# Reading a nanobody interface on a bacterial acyl-CoA-binding protein

The starting design is a 125-residue nanobody set against a bacterial acyl-CoA-binding protein. Every structure and binding change described here comes from computation, not from experiment.

Target sequence: MDIHQQFEQAQEQLNTLTTRPNNDMLLSLYSLFKQASEGDCTGTRPSAFSMAKFAKFTAWEKQAGRSAEECMEEYIDLVKRLVN

Starting design: QVQLQESGGGLVQAGGSLRLSCAASGRSISDFAMGWFRQAPGKEREFVATIVGSEAITYYTDSVKGRFTISRDNAKNTVYLQMNSLKPDDTAVYYCAAQLLFRFPRRPGEKSLYWGQGTQVTVSS

Modelled complex:
């Protein structure tokens, strides 16, 4: 199974969770997904009125410069730890 | 889900200090981006400060940067706003806010944003 198939499988496995991971884990998963799928975060920092968008932007920005494959590998590894 | 109750507002002279508290119940503040907003008479509610994540990443509106400090105590489920060097322009109702970072797993009817009732801060010259 290639890394892209493993990445899609991990996304499906994540949706099977019935208990909420903590926010650090969720922000890590979000930011790795965005970096792998869309590359570096671009544009301006979102309006501070949406604190959740600020947190997500900040987490994605920290992944800047990482390759899609590196982020997919880490995403897959995190999901394995959550579902096992 | 989460209920927020502010305290610590009042009347203070310019140059003075106040500390606002926001006690949360019903749910852990660790699930949220926590923050403070304020609304002066005749103006729109505006962002003041936020604190997010286990590393306590903070962000402030420019007009309060260097004077206000947001902090939290997860064990007490409470967020604070330390306000120093207060100016008359800081006069407003201050609201605590909690914003859910993720709806995961999704629960029908779950709100993403919660507000306290507000506490009045009045800075006299």
């Amino acid at each position: 199974m290639d890394i892209h198939q493993q990445f899609e499988q991990a996304q499906e496995q994540l949706n099977t969770l019935t208990t909420r991971p903590n926010n650090d884990m969720l922000l890590s998963l979000y930011s790795l997904f965005k970096q792998a799928s869309e590359g570096d975060c671009t544009g301006t920092r979102p309006s501070a009125f949406s604190m959740a968008k600020f947190a997500k932007f900040t987490a994605w920005e920290k992944q800047a410069g990482r390759s899609a494959e590196e982020c997919m590998e880490e995403y897959i590894d995190l999901v394995k730890r959550l579902v096992n | 889900q989460v209920q927020l109750q502010e305290s610590g507002g009042g009347l203070v002279q310019a140059g003075g200090s106040l500390r606002l508290s926001c006690a949360a119940s019903g749910r852990s503040i660790s699930d949220f981006a926590m923050g403070w907003f304020r609304q002066a008479p005749g103006k729109e509610r505006e962002f003041v400060a936020t604190i997010v994540g286990s590393e306590a990443i903070t962000y402030y509106t420019d007009s309060v940067k260097g004077r206000f400090t947001i902090s939290r105590d997860n064990a007490k489920n409470t967020v604070y706003l330390q306000m120093n060097s207060l100016k008359p322009d800081d006069t407003a109702v201050y609201y605590c806010a909690a914003q859910l970072l993720f709806r995961f797993p999704r629960r029908p009817g779950e709100k993403s944003l919660y507000w306290g009732q507000g506490t009045q801060v009045t800075v006299s010259s």

Residues are numbered sequentially along each chain, without an antibody numbering scheme. The binder's third recognition loop, CDR3, lies across target helices and the loop from Leu17 to Pro21. CDR1 meets the target's Asn23 and Met51, while CDR2 reaches its Asp24, Phe54, Ala55 and Lys62. The framework residues Phe37 and Phe47 cover the target's Ala48, Phe49 and Met51.

Every mutation is made in the binder, on the working design, meaning the best one so far.

## Glutamine 99 to glutamate

Gln99, in CDR3, hydrogen-bonds to the backbone of the target's Met51 and Ala52 and rests against Ala52. Glutamate here is a probable wash for predicted binding.

Glu99 keeps these contacts and adds a hydrogen bond to the target's Ser50, while the binder's Leu101 loses the target's Ala55. Gain and loss may cancel, and the working design stays as it is.

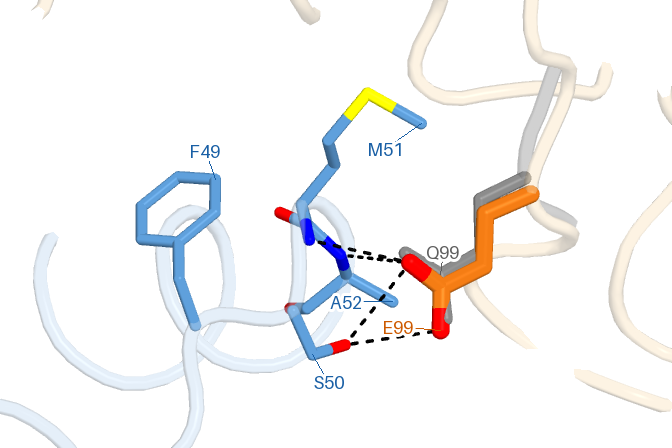
Glutamine 99 to glutamate near the target's Ser50, Met51 and Ala52, with the old side chain gray, the new one orange and target residues blue. Dashes in these pictures mark polar contacts in a single prediction; the text goes by what most predictions agree on, which may be fewer bonds.

## Leucine 101 to arginine

Leu101, in CDR3, packs against the target's Asn23, Leu27, Ala52 and Ala55, and its backbone hydrogen-bonds to Lys56. Once arginine is introduced, the predicted interaction weakens sharply.

No reliable binding arrangement emerges. A long, charged side chain probably fits poorly into this largely nonpolar site, so leucine stays.

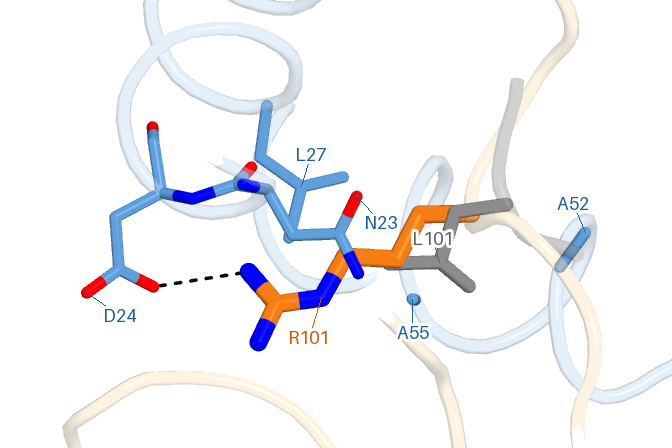
Leucine 101 to arginine, with the target's Asn23, Leu27, Ala52 and Ala55.

## Glycine 35 to serine

Gly35, at the end of CDR1, only grazes the target's Met51. With serine, predicted binding weakens.

Ser35 and the binder's Gln99 now press on Met51, but its Thr50 loses the target's Met51 and Phe54. Glycine's lack of a side chain may leave room that the methionine needs, and it is retained.

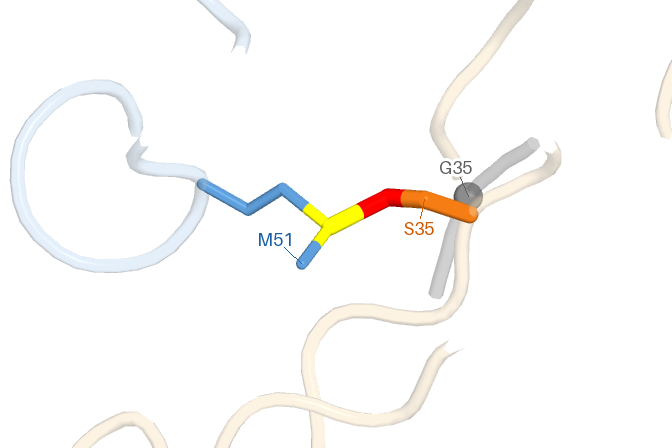
Glycine 35 to serine beside the target's Met51.

## Leucine 101 to serine and phenylalanine 104 to isoleucine

Leu101 sits between the target's Leu27 and Ala52. Phe104, also in CDR3, covers the target's Leu14, Leu17, Pro21 and Leu26, with a backbone hydrogen bond to Arg20. The pair is a probable impairment to computed binding.

Ser101 keeps only Ala52 and the bond to Lys56, Ile104 touches only Arg20, and CDR1 loses its hydrogen bonds to the target's Asn23. Reduced hydrophobic burial is a plausible cause, though the mutations cannot be judged separately. Neither is kept.

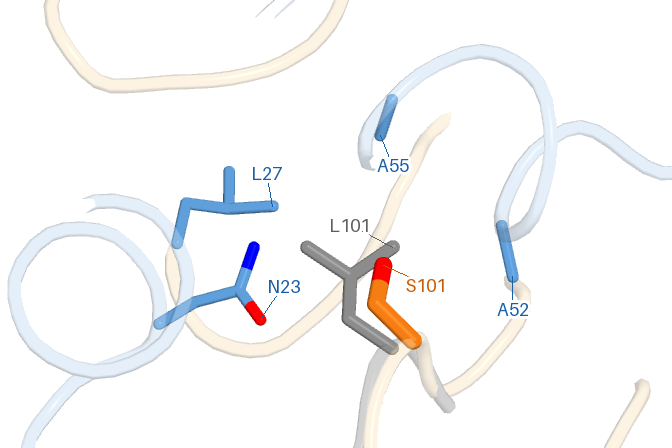
Leucine 101 to serine, with the target's Asn23, Leu27, Ala52 and Ala55.

## Glutamine 99 to aspartate and phenylalanine 104 to glycine

Gln99 bonds to the target backbone at Met51 and Ala52, and Phe104 covers the target's nonpolar patch around Leu17. Once both mutations are introduced, the modelled interaction weakens.

Asp99 preserves the backbone bonds and adds packing on Met51, but Gly104 merely brushes the target's Arg20. Removing the ring probably leaves the patch uncovered, although the shorter residue at 99 may also contribute. Both are set aside.

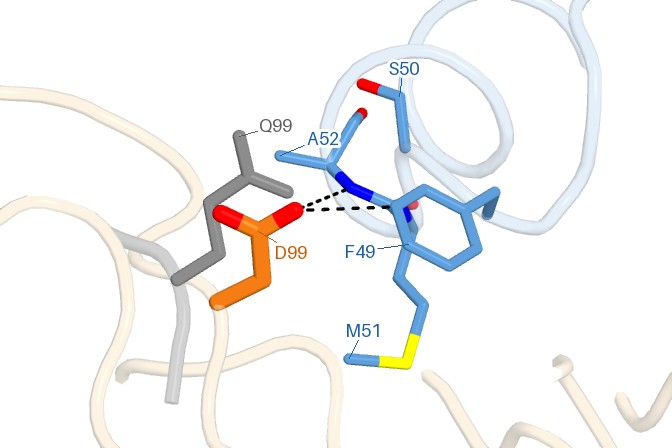
Glutamine 99 to aspartate, with the target's Phe49, Ser50, Met51 and Ala52.

## Phenylalanine 102 to valine and arginine 103 to proline

In CDR3, Phe102 lies against the target's Leu26, Leu27, Tyr30 and Lys56, and its backbone bonds to Arg20. Arg103 has no stable partner on the target. With these mutations, binding is expected to weaken.

Val102 hardly reaches the target, Pro103 makes no lasting contact, and the binder's Leu101 loses its bond to Lys56. Proline restricts the backbone and could distort the loop, but its effect is not isolated. The pair is dropped.

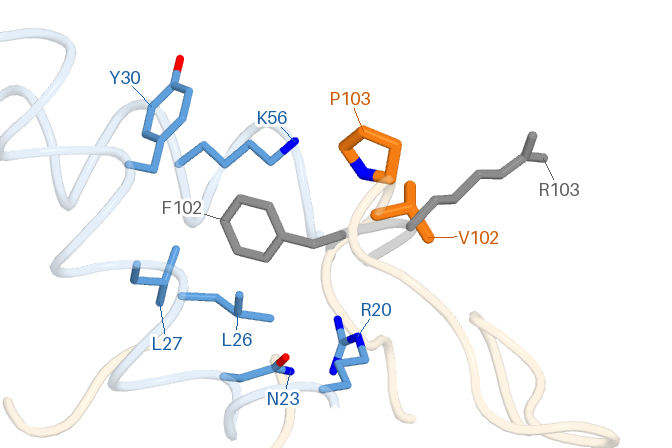
Phenylalanine 102 to valine and arginine 103 to proline, with the target's Arg20, Leu26, Leu27, Tyr30 and Lys56.

## Aspartate 31 to tyrosine and glycine 53 to methionine

Asp31, in CDR1, makes a backbone hydrogen bond to the target's Asn23, while Gly53, in CDR2, just skims its Asp24. The prediction for the pair is a probable wash.

Tyr31 leans on the target's Arg20, and Met53 on its Asn23, Asp24 and Leu27. However, the bond from position 31 disappears, as do those from the binder's Ser54 to Asp24. New packing seems to offset lost hydrogen bonds, and the working design is unchanged.

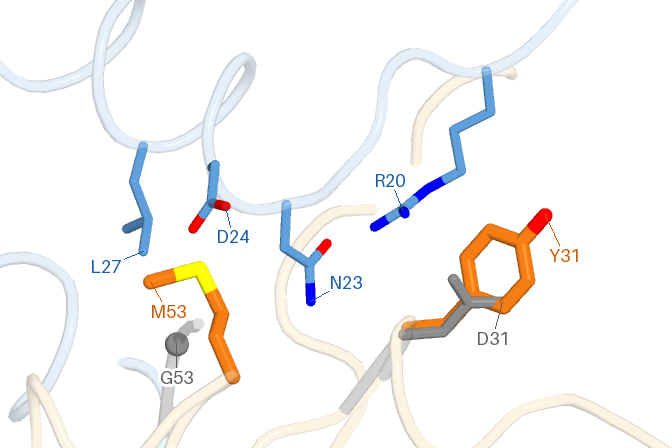
Aspartate 31 to tyrosine and glycine 53 to methionine, with the target's Arg20, Asn23, Asp24 and Leu27.

## Glycine 35 to arginine

Gly35 lies at the edge of contact with the target's Met51. Once arginine is introduced, the computed interaction weakens drastically.

The complex cannot be placed with confidence. Together with the serine result, this suggests there is little room beside Met51, and glycine remains.

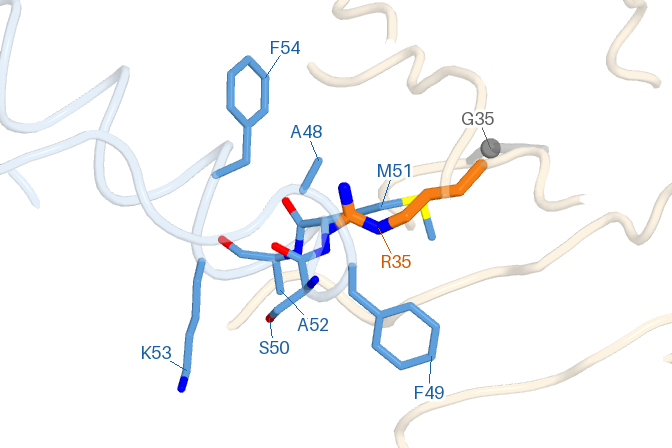
Glycine 35 to arginine, overlaid on the working design's pose, with the target's stretch from Ala48 to Phe54.

## Alanine 33 to valine and phenylalanine 102 to valine

Ala33, in CDR1, touches the target's Met51, and Phe102 spans its Leu26, Leu27, Tyr30 and Lys56. With both valines, predicted binding improves.

Val33 still meets Met51, while Val102 packs only on Leu26. The backbone bond to the target's Asn23 passes from the binder's Asp31 to Phe32. Val33 may fit the methionine more snugly, but the contacts do not clearly explain the gain, and neither valine is tested alone. This becomes the working design.

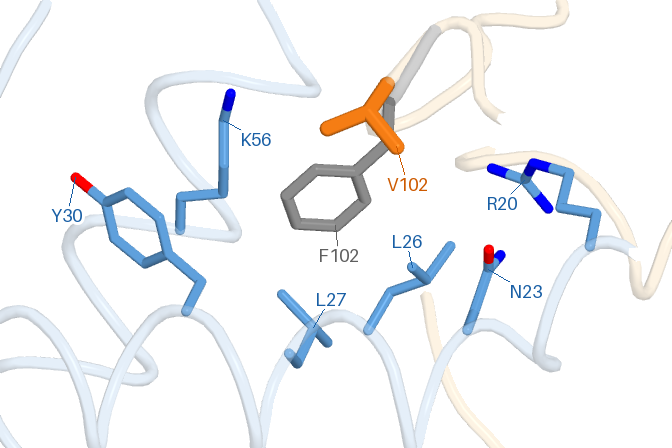
Phenylalanine 102 to valine, with the target's Arg20, Leu26, Leu27, Tyr30 and Lys56.

## Leucine 101 to histidine

Leu101 now packs on the target's Asn23, Leu27 and Ala52, still bonding to Lys56. Histidine is a probable impairment to predicted binding, and a severe one.

No dependable pose is found. A flat, polar ring seems a poor substitute for leucine's branched hydrocarbon, which is retained.

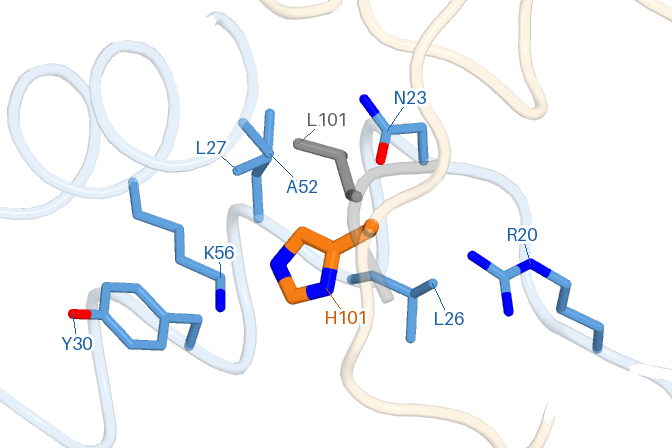
Leucine 101 to histidine, with the target's Asn23, Leu27, Ala52 and Lys56.

## Leucine 101 to asparagine

The same leucine bridges the target's Leu27 and Ala52. Once asparagine is introduced, the modelled interaction weakens greatly.

Again the binder's placement is uncertain. Asparagine roughly resembles leucine in shape, so the likely problem is burying a polar amide without suitable partners. Leucine stays.

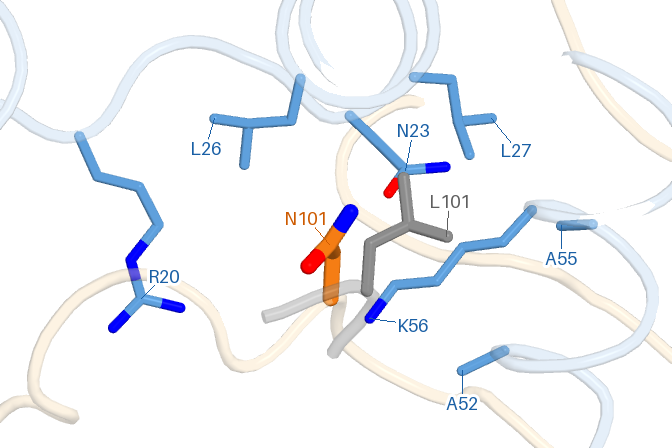
Leucine 101 to asparagine, with the target's Asn23, Leu27, Ala52 and Lys56.

## Leucine 100 to asparagine and proline 105 to glutamate

In the working design's CDR3, Leu100 rests on the target's Arg20, and Pro105 on its Thr18 and Arg20. With these mutations, predicted binding weakens by a wide margin.

Asn100 only grazes the target's Ala52, Glu105 finds no steady partner, and the binder's Phe104 loses the target's Leu17. New contacts elsewhere, including a salt bridge from the binder's Glu55 to the target's Lys62, do not compensate. The original pair may hold CDR3 against the target loop, and both stay.

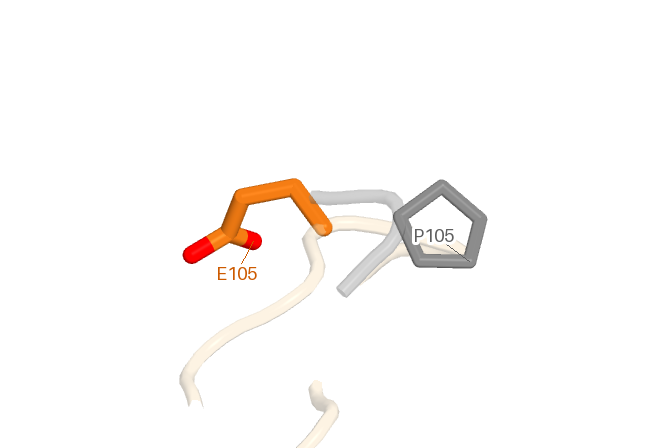
Proline 105 to glutamate, with the old binder overlaid on the new pose and no target residue near enough to draw.

## Glutamine 99 to glutamate, alongside the two valines

Gln99 still bonds to the target backbone at Met51 and Ala52. In this setting, glutamate is a probable improvement to computed binding.

Glu99 keeps those bonds, and the binder's Leu101 gains packing on the target's Lys56. A carboxylate may accept backbone hydrogen bonds more strongly than an amide, though the contacts do not clearly show why it helps only now. Glu99 joins the working design, a reminder that a mutation's effect depends on its surroundings.

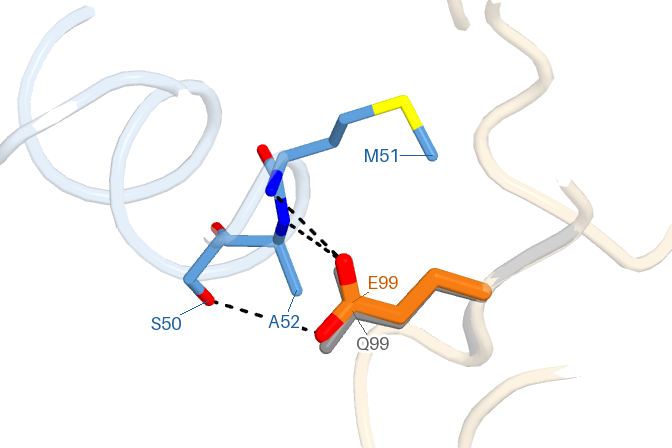
Glutamine 99 to glutamate, with the target's Ser50, Met51 and Ala52.

## Glutamate 99 to aspartate

Glu99 rests on the target's Ala52 and bonds to the backbone there and at Met51. Once aspartate is introduced, the predicted interaction weakens.

Asp99 retains the bonds and also packs on Met51, while the binder's Asp31 gains a salt bridge to the target's Arg20. These contacts do not explain the decline. Perhaps the shorter side chain reaches its partners only with strain. Glutamate stays.

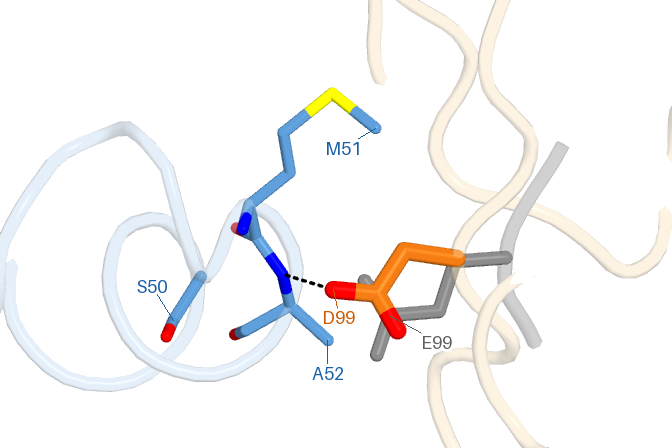
Glutamate 99 to aspartate, with the target's Ser50, Met51 and Ala52.

## Valine 52 to tryptophan

The binder's Val52, in CDR2, currently touches the target's Leu27. With tryptophan, predicted binding improves substantially.

Trp52 lies against the target's Phe54, Ala55 and Thr58, and the binder's Phe104 gains the target's Leu14, although Leu101 loses Leu26. The broad indole ring probably buries helical surface that valine cannot cover. It is carried into the working design.

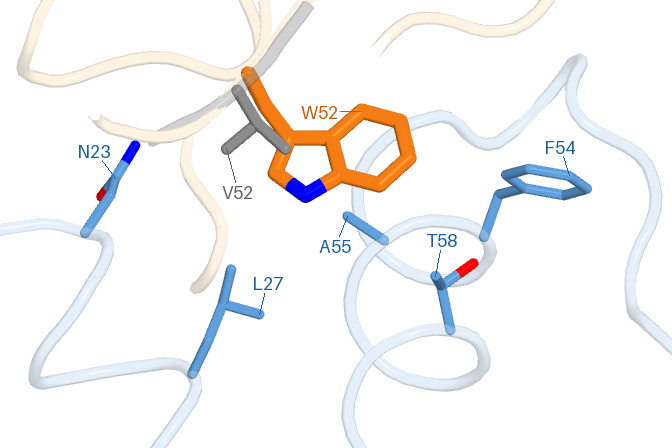
Valine 52 to tryptophan, with the target's Leu27, Phe54, Ala55 and Thr58.

## Leucine 101 to lysine

Leu101 is surrounded by the target's Asn23, Leu27, Ala52 and Lys56. Lysine is a probable impairment to modelled binding, and a large one.

No trustworthy pose results. As with arginine, a positive charge probably sits badly among nonpolar neighbours and close to the target's Lys56. Leucine is kept.

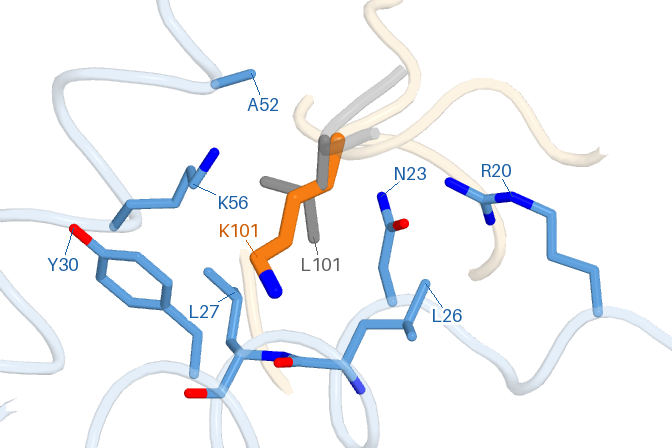
Leucine 101 to lysine, with the target's Asn23, Leu27, Ala52 and Lys56.

## The resulting design

The best design carries four mutations: alanine 33 to valine, valine 52 to tryptophan, glutamine 99 to glutamate and phenylalanine 102 to valine. Its interface is modelled with confidence, and it is predicted to bind far better than the starting design.

Final sequence: QVQLQESGGGLVQAGGSLRLSCAASGRSISDFVMGWFRQAPGKEREFVATIWGSEAITYYTDSVKGRFTISRDNAKNTVYLQMNSLKPDDTAVYYCAAELLVRFPRRPGEKSLYWGQGTQVTVSS

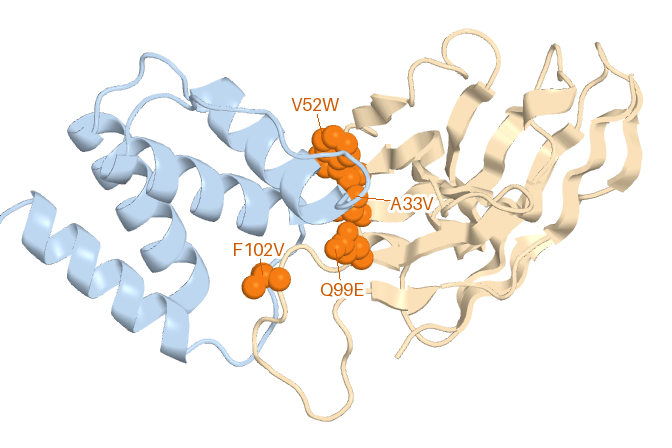
The whole final complex, with the target pale blue, the binder pale orange and side chains that differ from the start as orange spheres.

## What this target wants from a binder

The predictions favor nonpolar side chains matched to the space available. They favor leucine at binder position 101, between the target's Leu27 and Ala52, and tryptophan at 52, across its Phe54, Ala55 and Thr58. Around the target's Met51, they favor glycine at 35 and, in the final context, glutamate at 99 to bond with the backbone.

The binder's Phe104 covers the target's Leu14, Leu17 and Pro21, while Leu100 and Pro105 appear to support CDR3 near Arg20. Valines at 33 and 102 are favored together. The evidence for these five positions comes only from paired mutations.

The predictions argue against polar or charged residues at 101, added bulk at 35, aspartate at 99 and, more tentatively, proline at 103 or a smaller residue at 104. An extra contact or salt bridge is not, by itself, a reason to expect tighter binding.